# Shaping a minibinder for an HxlR family regulator

The starting design was a helical minibinder of 64 residues, modelled against an HxlR family transcriptional regulator from Paenibacillus.

Target sequence: MSLPKKTFLCEKELTISVISGKWKPMILWYLGQQETRRFCELKKMLLPVTQKILTNQLRELEEDLLIHREVYPVYPAKVEYSLTEHGKSIIPILEMMKKWGDNYKQSVVGYEVEIKDPNWEQIAEQS

Starting binder sequence: NKEEKKISKKDQQDEIRLMVYILEESGDKEQAKIFEEFIEKYKDKLGEEFADEMLRRIKKILNQ

This is the structural model for those sequences.
Amino acid sequence: MSLPKKTFLCEKELTISVISGKWKPMILWYLGQQETRRFCELKKMLLPVTQKILTNQLRELEEDLLIHREVYPVYPAKVEYSLTEHGKSIIPILEMMKKWGDNYKQSVVGYEVEIKDPNWEQIAEQS
Amino acid sequence: NKEEKKISKKDQQDEIRLMVYILEESGDKEQAKIFEEFIEKYKDKLGEEFADEMLRRIKKILNQ
């Protein structure tokens, strides 16, 4: 049986297909700030994300080899996530996206830009 | 001496719900049996109604 084929116009489209969406950039960003994070911690940091949506996003990231999942079926039970080497290599890209957005925000006319999570580190410590 | 965060009953339930979902995807009967024993052992701490629901789902995996 041959492998399924995925076709892209260019490598940038491939990158976007892997990391884009409402949740994936923030998941990767939060995982880049600690060695591991628990599922329940990520869920709290990303509210109002639902359990179903977060589970699916994490599964897709795992399938794309960007994160690792470790399951501990002991009491207290936990599921932890961490970045793979591939996932870590995306962090500089996210940093550049943030830098671009910070600068772009200052140049915007015609509407007001509100950043709801300007200090992700402080939000992570709340959980 | 690193401080570990305490986990609420709700957080435990969310983690276990995810674990059961993972078992359902894999069909891993060996892990399902281990987790069945875990849930039975801690049923009163996890919430009896919640534990019974998770056990029902796990038993489906074991009987496939």

The binder's second helix supplied most of the contacts. Its acidic D11, D14, E15 and E25 formed salt bridges with target K44, K43, R38 and R59, respectively, while its L18 and M19 lay against a largely nonpolar surface. The third helix rested on the target loop running from P73 to A77.

All structures and binding changes here are computed predictions rather than measurements.

## 1. L18->A + F38->A

L18->A + F38->A was predicted to weaken binding. Binder L18 had rested against target F39, T55 and V79, and binder F38 against target V74, Y75 and A77. The mutant could not be placed reliably. Two alanines probably left too little nonpolar surface to bury, though the cost cannot be divided between them.

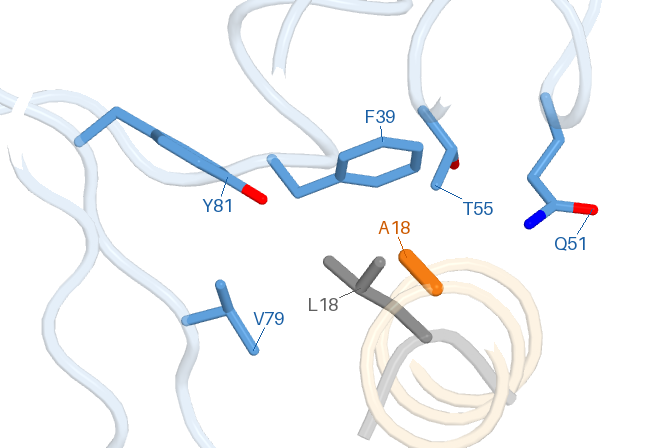
L18->A, with the old side chain in gray, the new one in orange, and target F39, Q51, T55, V79 and Y81 in blue. Dashes in these pictures mark polar contacts in a single prediction; the discussion ignores those that don't recur across predictions.

## 2. K5->R + L18->I

Once K5->R + L18->I was introduced, predicted binding became weaker. Binder K5 had no consistent partner on the target, which makes position 18 the likelier cause. Isoleucine branches closer to the backbone than leucine and may fit less well beside target F39, but the mutant's position was too uncertain to tell.

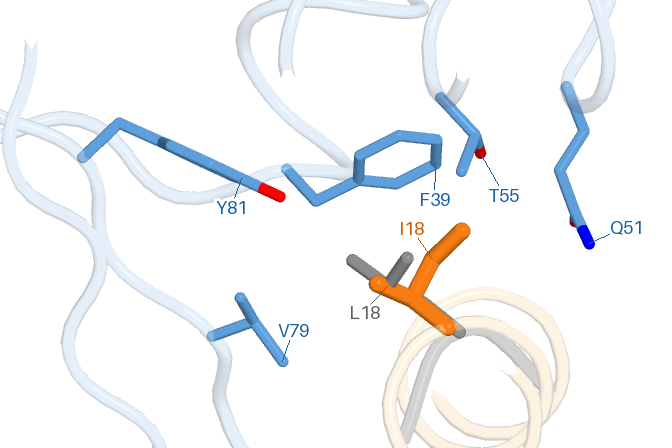
L18->I beside target F39, Q51, T55, V79 and Y81.

## 3. E15->R + Y21->F

The E15->R + Y21->F mutant's modelled grip was far looser than before, and no dependable pose emerged. Binder E15 had paired with target R38 and hydrogen-bonded to the target backbone at C40 and V79. Arginine reverses that charge and cannot accept those bonds, probably a greater disruption than removing the hydroxyl from binder Y21, beside target T55.

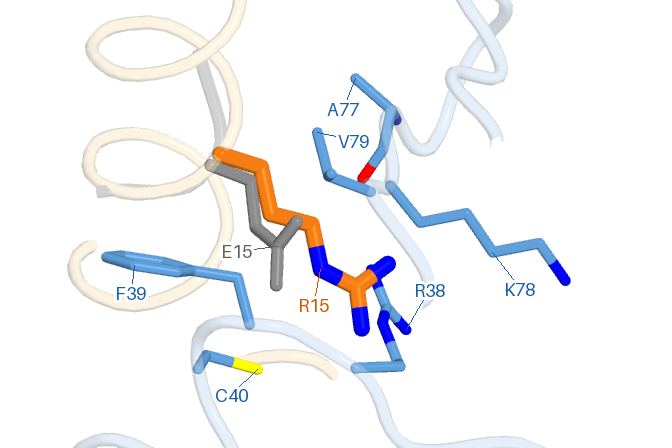
E15->R laid onto the earlier design's pose, near target R38, C40 and V79.

## 4. D14->E + F35->H

D14->E + F35->H lowered predicted affinity and left the binder's placement unclear. Binder D14 had formed a salt bridge with target K43, and binder F35 had touched target P73. Glutamate keeps the charge but reaches further, while histidine is smaller and more polar than phenylalanine. Either could have disturbed the fit.

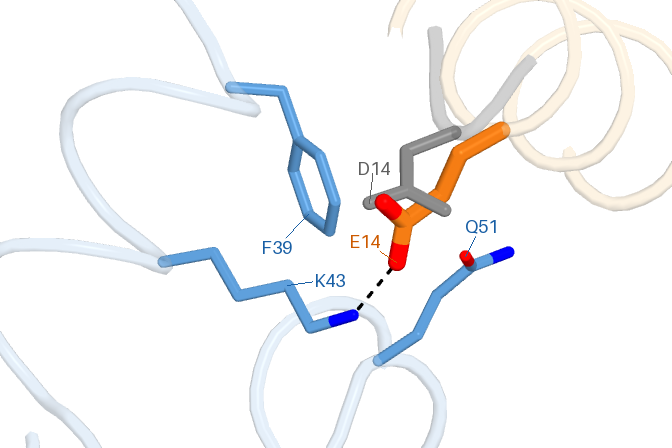
D14->E with target F39, K43 and Q51.

## 5. F38->L + L46->Y

With F38->L + L46->Y, the protein became a tighter binder in the prediction, and both mutations were carried forward. Binder L46 had only grazed target Y75, whereas tyrosine lay against it and hydrogen-bonded to the backbone of target A77. Leucine at binder position 38 kept target V74 and Y75 as neighbours and traded A77 for P73.

Binder Q12 also switched its hydrogen bond from target A77 to Y75. Together, the mutations seem to have improved the fit around this loop.

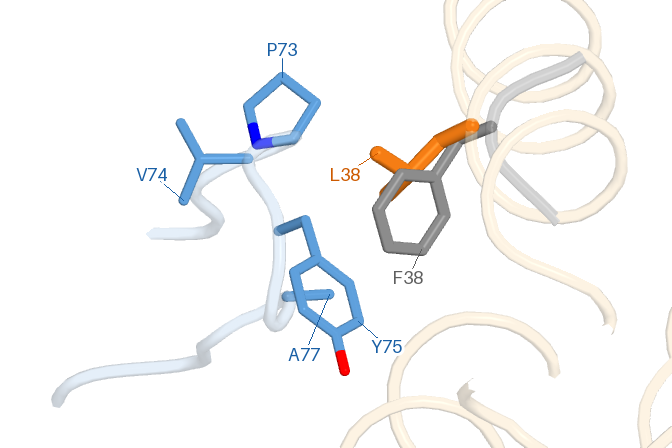
F38->L beside target P73, V74, Y75 and A77.

## 6. M19->I + K45->R

The M19->I + K45->R mutant's predicted grip was far tighter, making it the best design so far. In mutant 5, binder M19 had touched target V71 and V79; isoleucine kept both and added A77. Binder R45 leaned on target Y75, as lysine had. A stiffer, branched side chain may suit the target's valines, although such modest contact changes do not fully explain the gain.

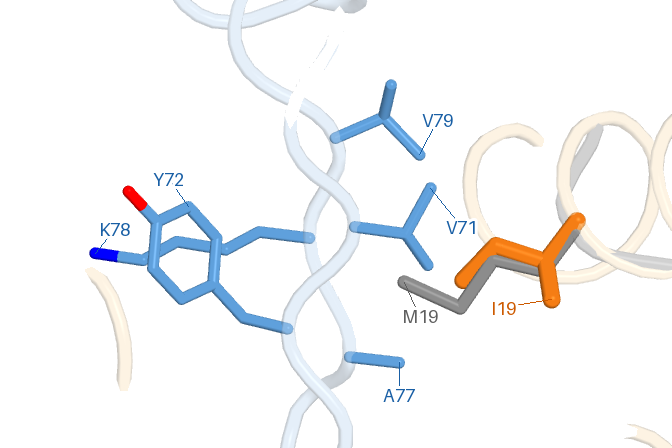
M19->I among target V71, Y72, A77, K78 and V79.

## 7. E15->Y + L38->F

E15->Y + L38->F sharply weakened computed binding relative to mutant 6, leaving no trustworthy pose. Tyrosine put a bulky neutral ring where binder E15 had engaged target R38 and the nearby backbone. Restoring phenylalanine where binder L38 had touched target V74 may have added to the loss.

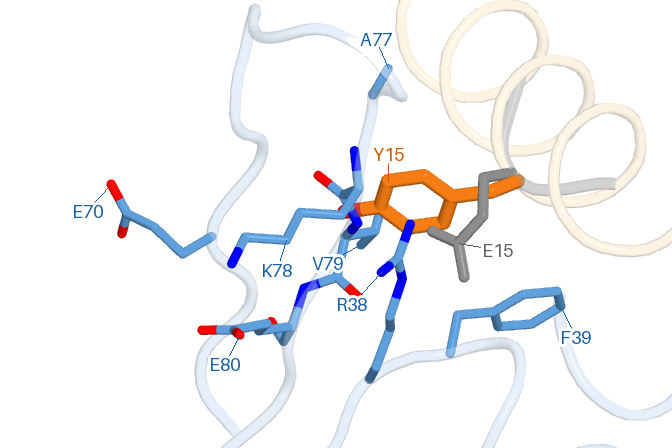
E15->Y laid onto the earlier design's pose, near target R38, F39, K78 and V79.

## 8. E15->D + R17->A

After E15->D + R17->A, the design was expected to bind more weakly. Aspartate kept the salt bridge to target R38 but lost the hydrogen bonds to the C40 and V79 backbone. Binder position 17 only brushed target Q51 before and after. This suggests that glutamate's reach mattered as well as its charge.

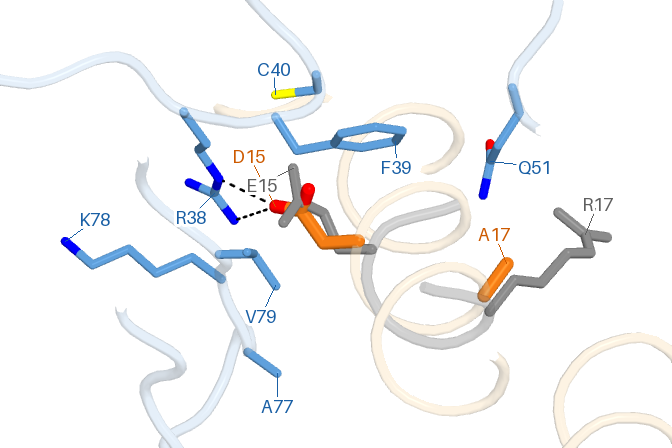
E15->D + R17->A with target R38, C40, Q51, K78 and V79.

## 9. E3->S + Y46->V

The E3->S + Y46->V mutant had a looser predicted hold. Serine gave up binder E3's salt bridge to target R38. Valine scarcely reached target Y75 and could not replace tyrosine's hydrogen bond to target A77. Binder Q12 returned to that backbone, apparently without making up the difference.

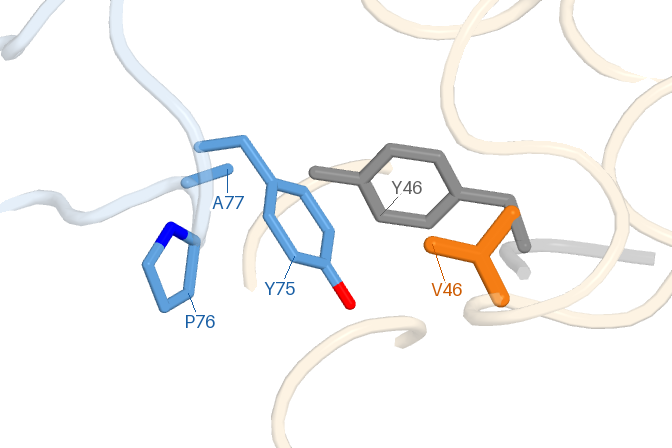
Y46->V beside target Y75, P76 and A77.

## 10. E25->W + F35->V

E25->W + F35->V reduced modelled affinity. Tryptophan lay against target R59 but lacked glutamate's salt bridge to it. Binder F35 had spanned target V71, Y72 and P73, whereas valine hardly reached P73. The smaller side chain probably left that patch poorly covered, though both mutations may have contributed.

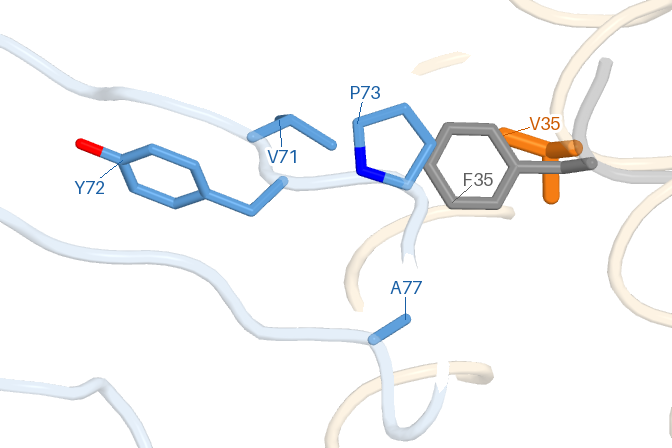
F35->V near target V71, Y72, P73 and A77.

## 11. E4->V + F35->Y

Once E4->V + F35->Y was introduced, computed binding became weaker. Binder position 4 lost touch with target P76, and the tyrosine retained target V71 and P73 but not Y72. An added hydroxyl needs room and a polar partner, so it may have shifted the ring, but its effect was not isolated.

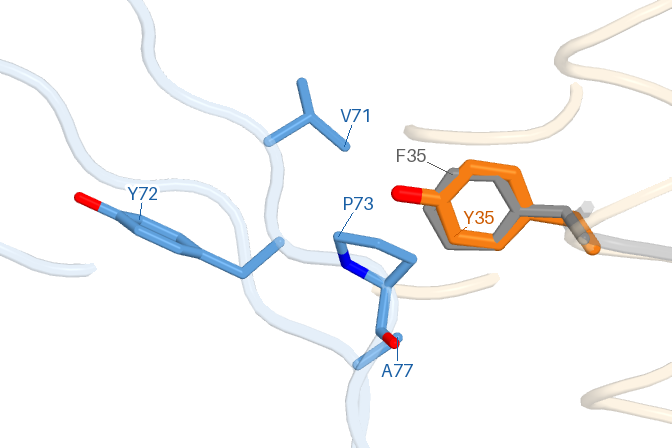
F35->Y with target V71, Y72, P73 and A77.

## 12. E25->W + Y46->R

The E25->W + Y46->R mutant's predicted grip was much looser. Tryptophan again removed the salt bridge to target R59. Arginine still lay against target Y75, but the hydrogen bond to target A77 vanished, as did those from binder Q12 to target Y75 and binder E15 to target C40. Merely reaching the loop may not be enough at position 46.

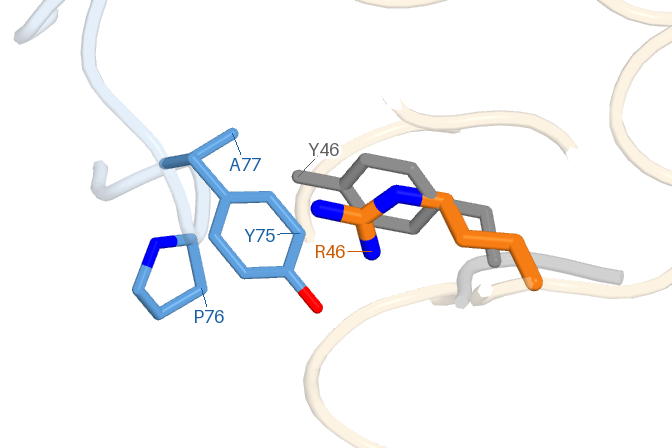
Y46->R near target Y75, P76 and A77.

## 13. E4->T + I19->M

E4->T + I19->M greatly weakened predicted binding. Threonine lost the contact with target P76, and methionine touched only target V71, where isoleucine had also met A77 and V79. Read alongside mutant 6, this points to binder I19 as an important residue, although it never changed alone.

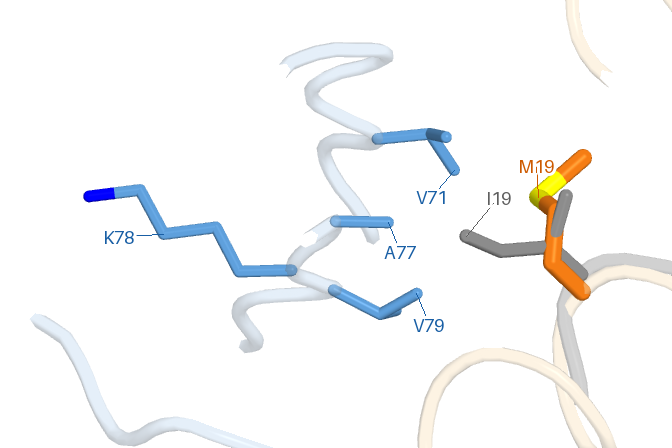
I19->M among target V71, A77, K78 and V79.

## 14. E15->I + F35->H

With E15->I + F35->H, the design became a far weaker binder in the model. Isoleucine sat against target C40, A77 and K78 but made none of glutamate's polar bonds. Histidine kept only target P73 from the patch phenylalanine had covered. The new nonpolar contacts apparently could not offset these losses.

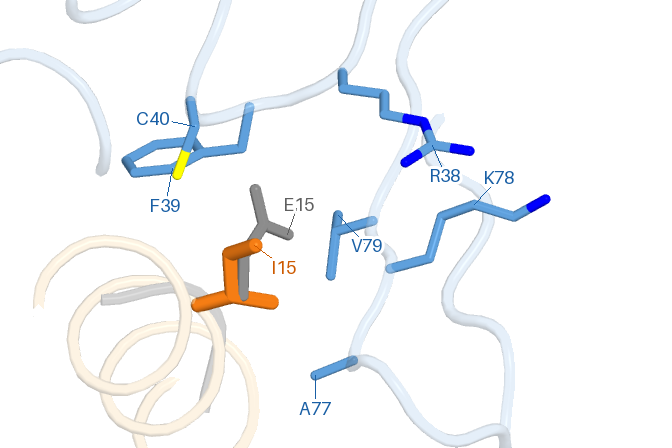
E15->I beside target R38, C40, A77, K78 and V79.

## 15. E3->V + D14->S

The E3->V + D14->S mutant's computed grip was about the same as before, so mutant 6 remained the best design so far. Salt bridges to target R38 and K43 disappeared, but serine added a hydrogen bond to target Q51. Two like-charge pairings also went away, binder E3 with target E80 and binder K10 with target K43. Gains and losses may have cancelled.

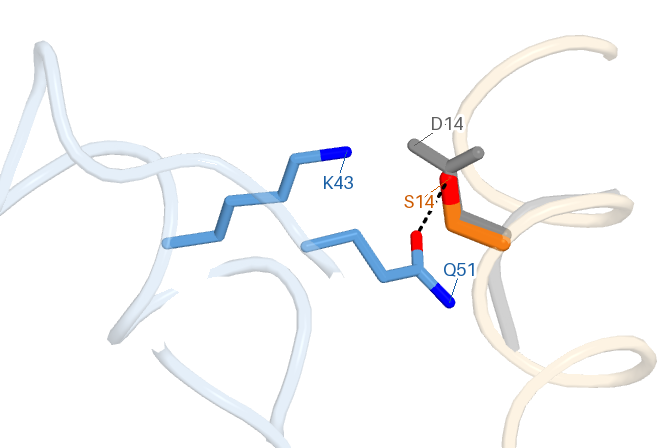
D14->S with target K43 and Q51.

## 16. E3->D + E4->R

E3->D + E4->R left predicted binding essentially unchanged and was not kept. Neither new residue held a lasting contact, whereas binder E3 had paired with target R38 and binder E4 had touched target P76. These contacts seem dispensable, which shifts suspicion in mutants 9, 11 and 13 towards the accompanying mutations.

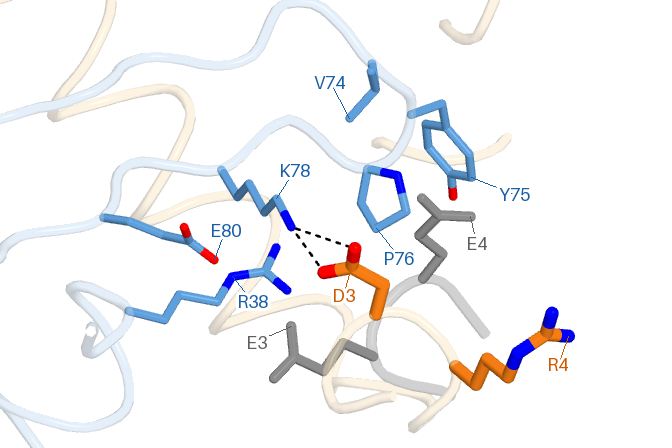
E3->D + E4->R with target R38, P76 and E80.

## 17. F35->E + Y42->W

After F35->E + Y42->W, modelled binding became much weaker, and the binder had no reliable placement. Binder F35 had covered target V71, Y72 and P73, where burying a charge would probably be costly. Tryptophan may also have crowded target Y75, the partner of binder Y42.

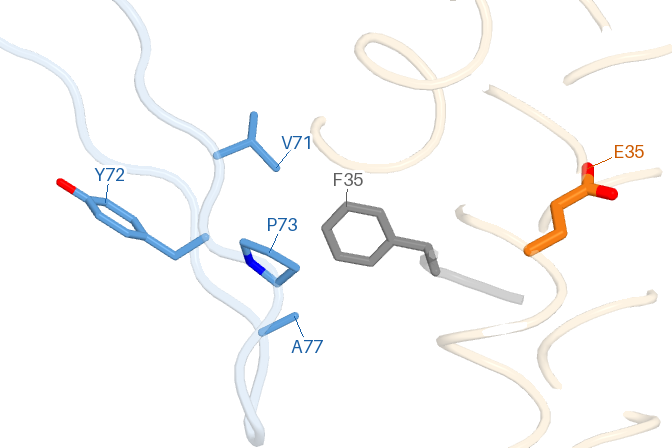
F35->E laid onto the earlier design's pose, near target V71, Y72, P73 and A77.

## 18. E4->N + L38->K

The E4->N + L38->K mutant's expected hold was far looser. Asparagine lost the contact with target P76, while lysine gave up leucine's contact with target V74 and only skimmed P73. Binder I19 and I34 also parted from target A77 and P73, respectively. A charge at position 38 probably unsettled this nonpolar cluster.

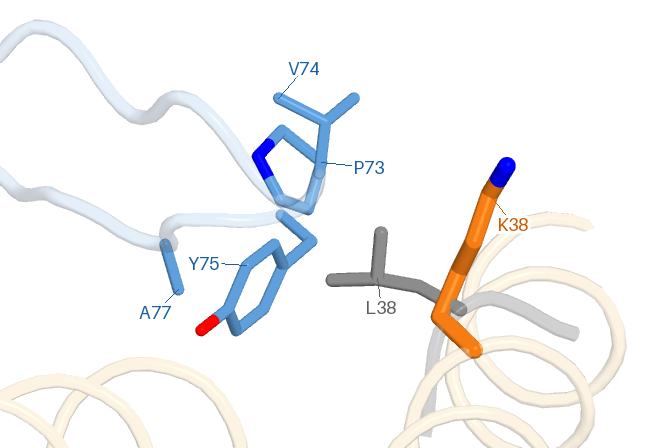
L38->K beside target P73, V74, Y75 and A77.

## 19. E3->D + E25->Q

E3->D + E25->Q made little difference to predicted binding and was not carried forward. The salt bridges to target R38 and R59 from these positions both disappeared, suggesting that neither was essential. The losses in mutants 10 and 12 therefore more likely came from tryptophan's bulk or from the changes at binder positions 35 and 46.

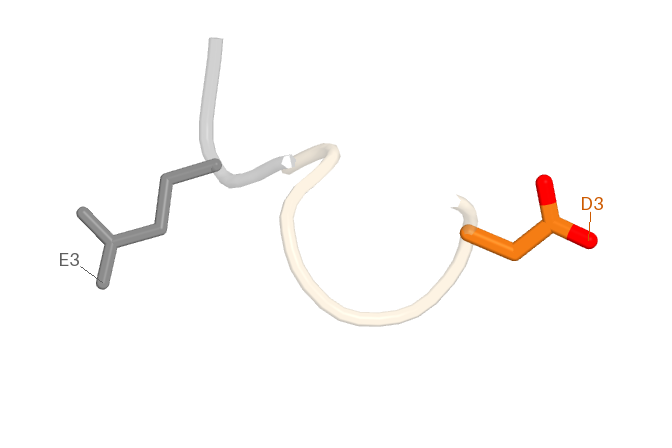
E3->D, with the old binder laid onto the new pose and no target residue close enough to draw.

## What this target wants from a binder

The best design overall was mutant 6, carrying M19->I + F38->L + K45->R + L46->Y. It was predicted to bind far more tightly than the starting design, with a confidently modelled interface.

Final binder sequence: NKEEKKISKKDQQDEIRLIVYILEESGDKEQAKIFEELIEKYKDRYGEEFADEMLRRIKKILNQ

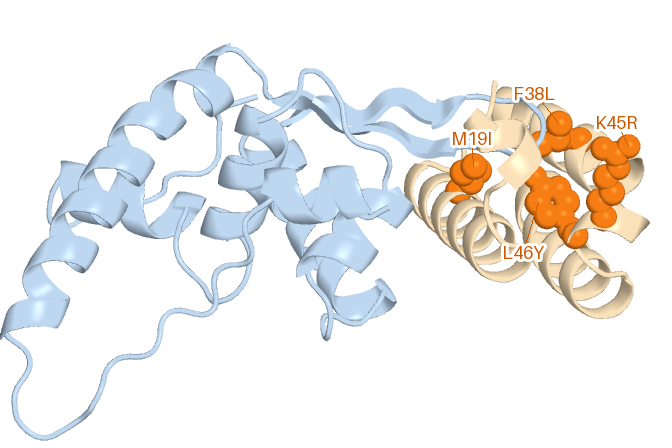
The final complex, with the target in pale blue, the binder in pale orange and side chains that differ from the start as orange spheres.

On the binder's second helix, the predictions favor glutamate at 15, long enough to pair with target R38 while bonding to the C40 and V79 backbone. Beside it, they favor leucine at 18 and isoleucine at 19, covering the surface around target F39, V71 and V79.

On the third helix, they favor phenylalanine at 35 and leucine at 38 against target V71 to V74, and tyrosine at 46 to meet target Y75 and bond to the A77 backbone. Binder R45 belongs to the favored combination, though its own contribution is unknown. Binder positions 3 and 4 appear more forgiving, as do 14 with serine and 25 with glutamine.

Because the mutations came in pairs, these preferences remain inferences. The predictions argue against replacing binder E15, shrinking the side chains at 18, 35 or 46, or putting charge at 35, 38 or 46. They favor close nonpolar packing and hydrogen bonds to the target backbone over salt bridges at the edge of the interface.